User: A phenylalanine in a loop lies beside the strands and helices of this site, on a RecA family profile 1 domain-containing protein from Agaricineae.

The target is: MRLSNLVPSIPASLVASLEANGIRTEVDLLFSAPTFDIFRRLPAGTVTLQELLDYTSLVAELCAAPGVSAFEMYAKEEAARATDVELRSGNVELDSLLQGLGGRKVIEISGERGSGKSTLALNLLLHHLESCPENTALWIHTTGEFSPERTSEILNAKQIPASVLQRFQVSLAFDIDTMQTLLEDLRQLTDPRLRFLVLDCITPLLGPLLSAVTAQGHAIMTDFMRQLQTFSQEFGVTVIVSLL

The starting nanobody is: DVQLVESGGGLVQPGGSLRLSCAASGRAGSSFLAGWFRQAPGKEREFVVAINWDGETIDAVSLEGRFTISRDNAKNTVYLQINSLRPEDTAVYYCASGPIWSLDGEPGGDHFHYWGQGTLVTVSS

How does it sit?

Advisor: Its CDR3 loop pairs backbones with a target strand at F168 and V170, while nanobody L103 reaches that phenylalanine, F146. Numbering is sequential along each chain. Every structure and every gain, loss or tie here is computed, not measured.

User: What happens with nanobody substitutions P to L at position 99, L to N at 103 and F to Y at 112?

Advisor: The variant ranks lower, with no reliable pose. Originally, P99 touches target L182, L103 nestles among F146, L165, F168 and V170, and F112 has no steady contact. Polar asparagine may suit that greasy patch poorly, but its effect is not isolated.

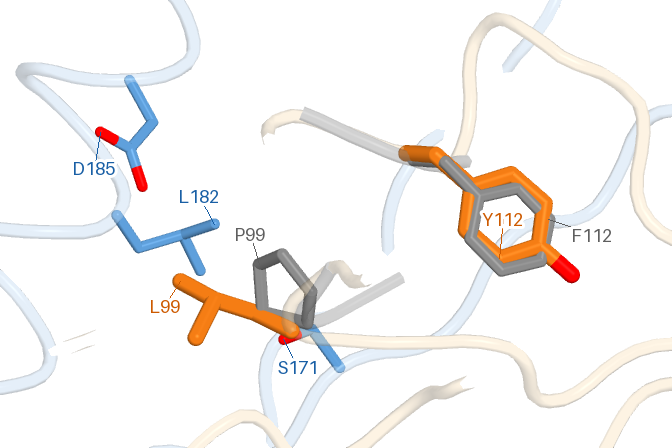
P to L at 99 and F to Y at 112 on the earlier pose near S171, L182 and D185, with old side chains gray, new ones orange and target residues blue. Dashes in these pictures mark polar contacts in a single prediction; the text goes by what most predictions agree on, which may be fewer bonds.

User: And R to L at position 27, S to R at 102 and Y to I at 114?

Advisor: Predicted binding is reduced, and the pose is uncertain. R27 in CDR1 and Y114 in CDR3 normally give target D185 a salt bridge and a hydrogen bond, which neither replacement side chain can supply. S102 normally bonds to the target backbone at Q166.

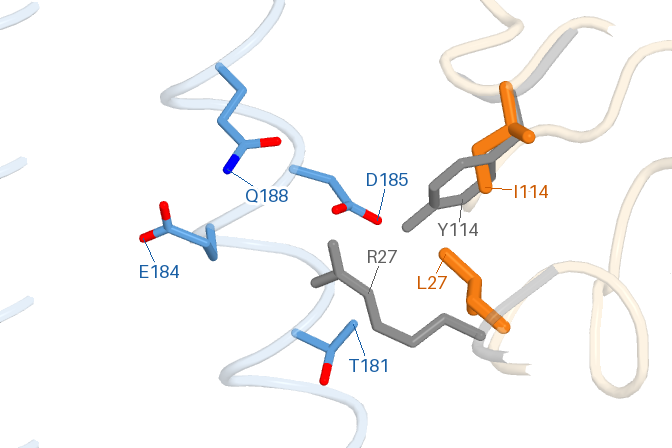
R to L at 27 and Y to I at 114 on the earlier pose, near target T181, D185 and Q188.

User: What about H to L at position 113?

Advisor: This ranks far higher and becomes the best design so far. Leucine keeps histidine's contacts with target D185 and L189 and adds Q188. Nanobody P99 also gains D185 and L189, though I100 loses L182. A nonpolar side chain probably fits better against this helix end.

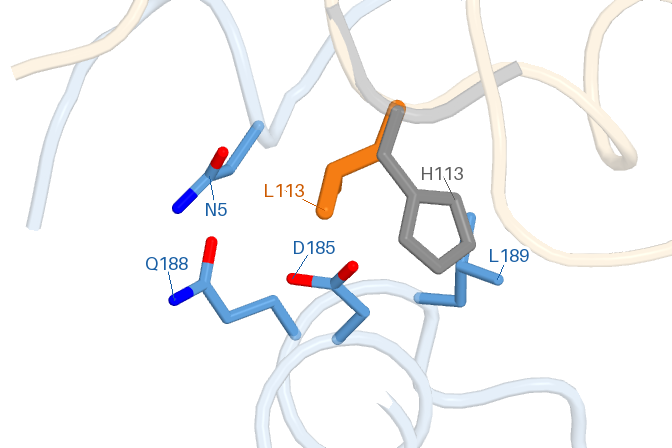
H to L at 113, with the old binder on the new pose, beside target D185, Q188 and L189.

User: Next, I to G at position 100 and D to G at 110?

Advisor: Predicted binding is greatly reduced, with no dependable pose. Glycine removes the I100 side chain that meets target L138 and Q169, and the D110 salt bridge to R193. It may also loosen CDR3.

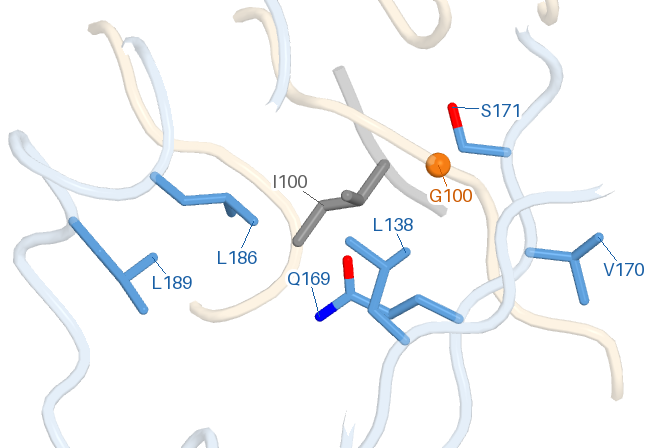
I to G at 100, near target L138, Q169 and L189.

User: And I to Y at position 100 with D to E at 104?

Advisor: Predicted binding improves, and both are carried forward. Y100 keeps target L138 and Q169 and extends to L186 and L189, plausibly filling more of the hydrophobic surface. E104 retains the backbone bond to L165 but loses Q166. The pose also shifts, bringing nanobody E44 to target R40 and nanobody H111 to Q169, so the credit cannot be divided.

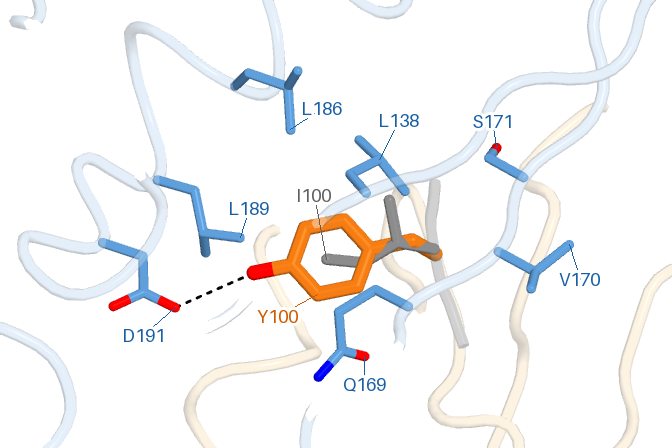
I to Y at 100, among target L138, Q169, L186 and L189.

User: How about P to E at position 99, L to I at 103 and F to L at 112?

Advisor: The variant ranks far lower and cannot be placed reliably. P99 lies against target D185, which could repel glutamate. Isoleucine reshapes the side chain facing F146, while F112 only grazes L189 to begin with.

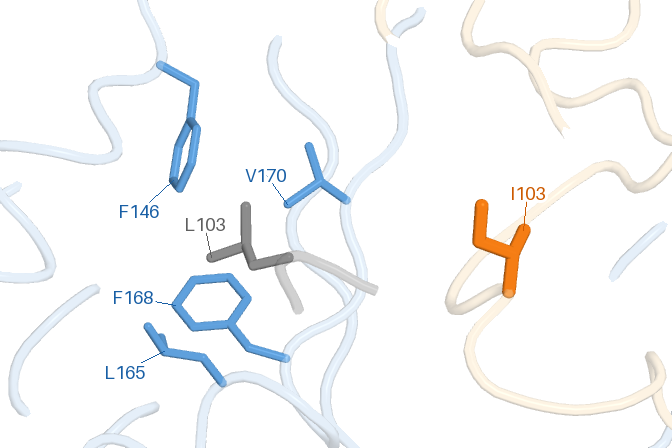
L to I at 103 on the earlier pose, near target F146, L165, F168 and V170.

User: R to K at position 27, P to M at 99 and S to R at 102?

Advisor: Together they reduce predicted binding. M99 adds target L182 and L186, but K27 lacks the salt bridge to D185, and nanobody Y100 loses L189. R102 merely rests against Q166, whereas serine hydrogen-bonds to Q166 and Q169. The losses may outweigh the extra packing.

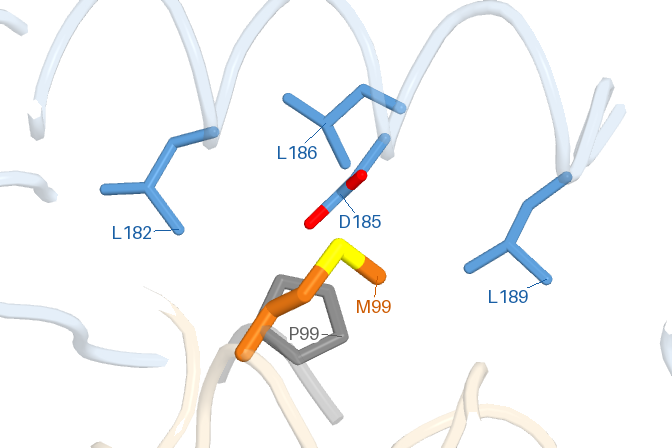
P to M at 99, beside target L182, D185, L186 and L189.

User: What of S to E at position 102 and L to F at 103?

Advisor: That pair ranks far lower, leaving the pose unresolved. Both side chains grow, which might disrupt serine's bonds to target Q166 and Q169 or crowd leucine's place beside F146.

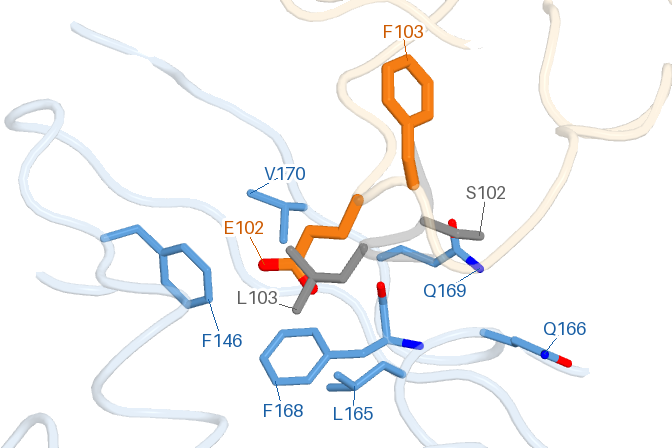
S to E at 102 and L to F at 103 on the earlier pose, near target F146, Q166 and Q169.

User: And L to V at position 103?

Advisor: Predicted binding is essentially unchanged, so leucine stays. Valine loses target F146 and V170 but keeps L165, F168 and the backbone bond to F168. Reaching F146 appears dispensable.

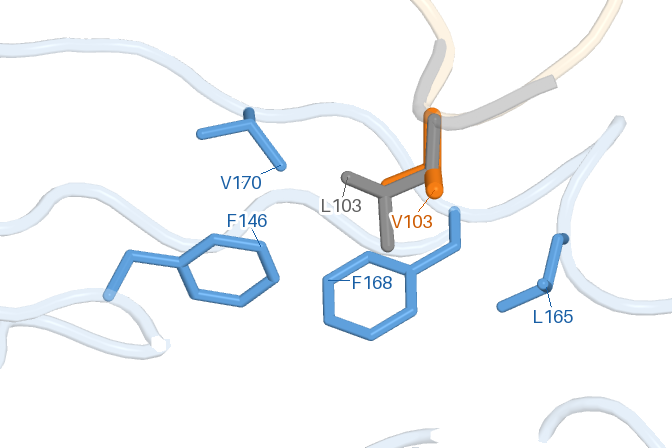
L to V at 103, facing target F146, L165, F168 and V170.

User: L to P at position 103?

Advisor: It ranks lower. Proline touches only target V170 and has no amide hydrogen to donate. The backbone bond to F168 disappears, as does that from nanobody E104 to L165. Compared with valine, this suggests that backbone pairing matters more than side-chain reach.

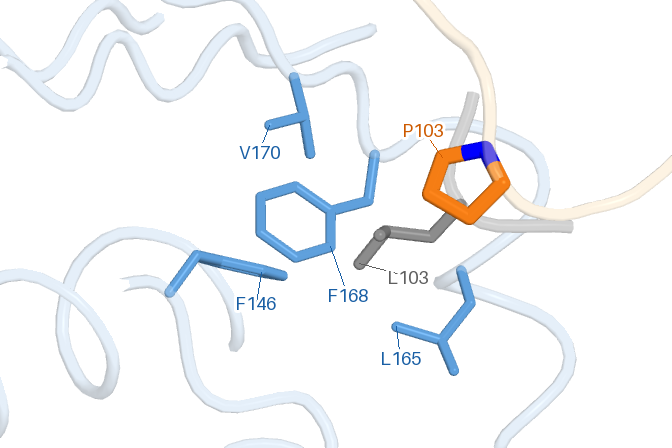
L to P at 103, facing target F146, L165, F168 and V170.

User: What about P to K at position 99, Y to F at 100 and D to E at 110?

Advisor: Predicted binding is sharply reduced. K99 gains a salt bridge to target D185 but leaves L189, and F100 trades Q169 and L189 for L182. E110 loses the R193 salt bridge while remaining near negatively charged D191. The pose shifts too, and no single cause stands out.

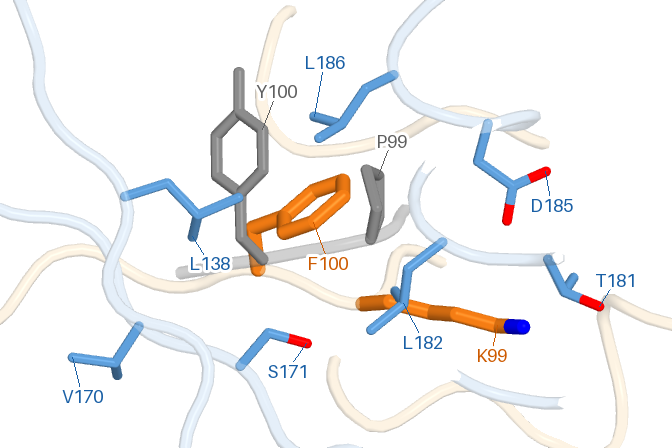
P to K at 99 and Y to F at 100, near target L138, L182, D185 and L186.

User: F to V at position 32, S to R at 102 and L to Y at 113?

Advisor: The variant ranks about level and is not kept. V32 in CDR1 gives up target V170 and S171, retaining L172, and R102 again lacks serine's hydrogen bonds. Y113 leaves D185 but hydrogen-bonds to Q50 and Q188 and touches L53 and L189, perhaps compensating.

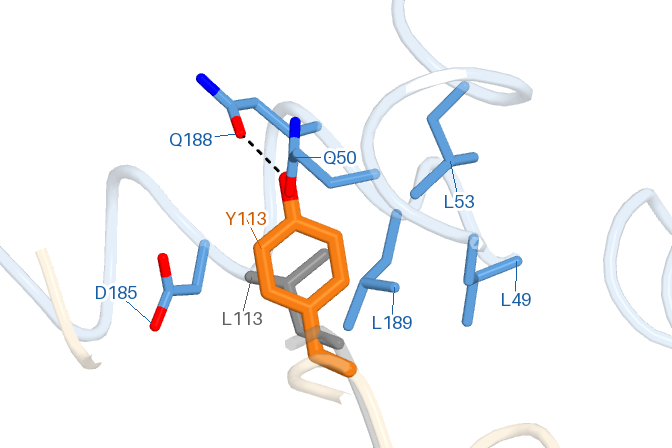
L to Y at 113, near target Q50, L53, Q188 and L189.

User: And F to L at position 32, A to V at 34 and D to G at 110?

Advisor: This ranks higher, making it the best design so far. L32 keeps target S171 and L172 but loses V170, and position 34 has no steady contact either way. G110 sheds both the R193 salt bridge and the like-charge neighbor D191. Nanobody S30 gains a bond to target D185 and Y100 gains S171, while the E44 salt bridge goes. Relieved repulsion may help, though glycine at 110 also appears in the lower-ranked variant with G100.

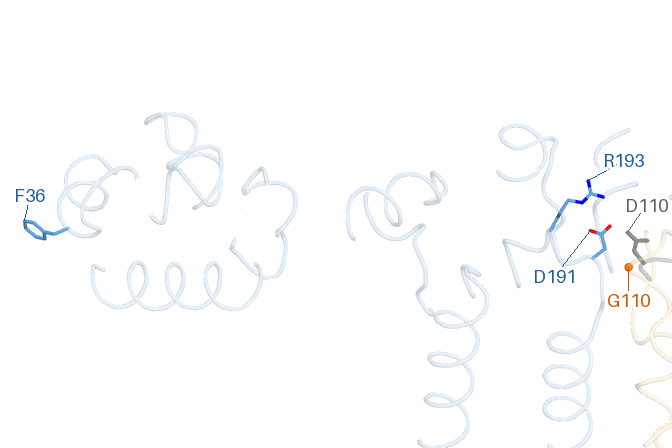
D to G at 110, near target D191 and R193.

User: S to H at position 102?

Advisor: Predicted binding is much reduced. Histidine keeps the bond to target Q166 but only leans against Q169, losing serine's hydrogen bonds there, and nanobody Y100 loses S171. Those bonds probably matter, although the tie involving R102 suggests their loss can be offset.

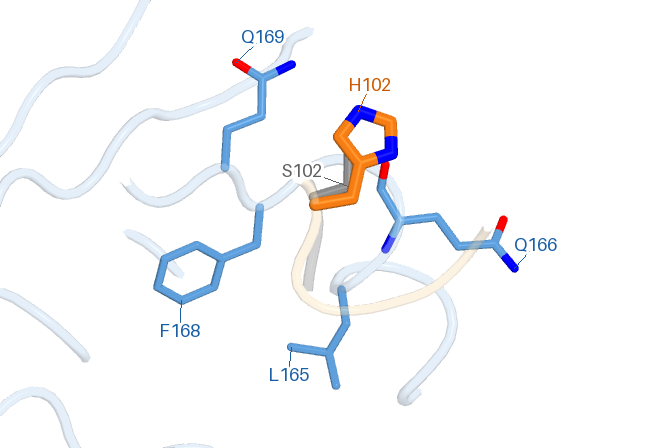
S to H at 102, beside target Q166 and Q169.

User: W to Y at position 101, L to V at 103 and E to G at 104?

Advisor: These rank far lower. Their backbone bonds survive, but Y101 loses packing against target V170, V103 loses F146 and V170, and G104 loses packing against L165. Nanobody S102 also drops a bond to Q169. Valine alone is tolerated earlier, so the other substitutions, or the accumulated losses, are likelier causes.

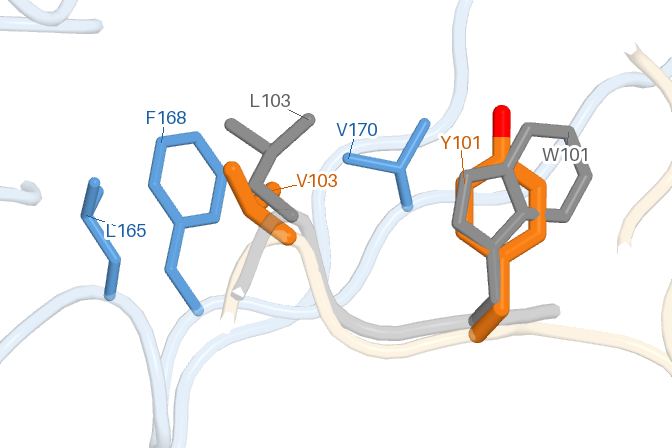
W to Y at 101 and L to V at 103, with the old binder on the new pose, near target L165, F168 and V170.

User: Which design is best overall, and what does this target want?

Advisor: The design with L32, V34, Y100, E104, G110 and L113 ranks far higher than the start, with a confidently predicted interface.

Its sequence is: DVQLVESGGGLVQPGGSLRLSCAASGRAGSSLLVGWFRQAPGKEREFVVAINWDGETIDAVSLEGRFTISRDNAKNTVYLQINSLRPEDTAVYYCASGPYWSLEGEPGGGHFLYWGQGTLVTVSS

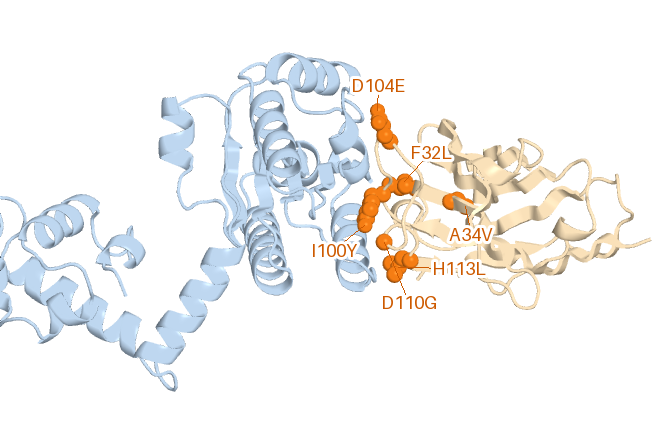
The final complex, with the target pale blue, the binder pale orange and side chains that differ from the start as orange spheres.

The predictions favor a CDR3 whose positions 99 to 104 bond along the target backbone and S171, with an aliphatic leucine or valine at 103 and a small, polar serine at 102. Leucine at 113, against target L189, is the clearest single gain. Combined substitutions give weaker support to proline at 99, large aromatics at 100 and 101, and polar partners for target D185. The salt bridge at 110 appears dispensable. The predictions argue against proline at 103, histidine at 102 and, less certainly, stripping several side-chain contacts from the paired stretch at once.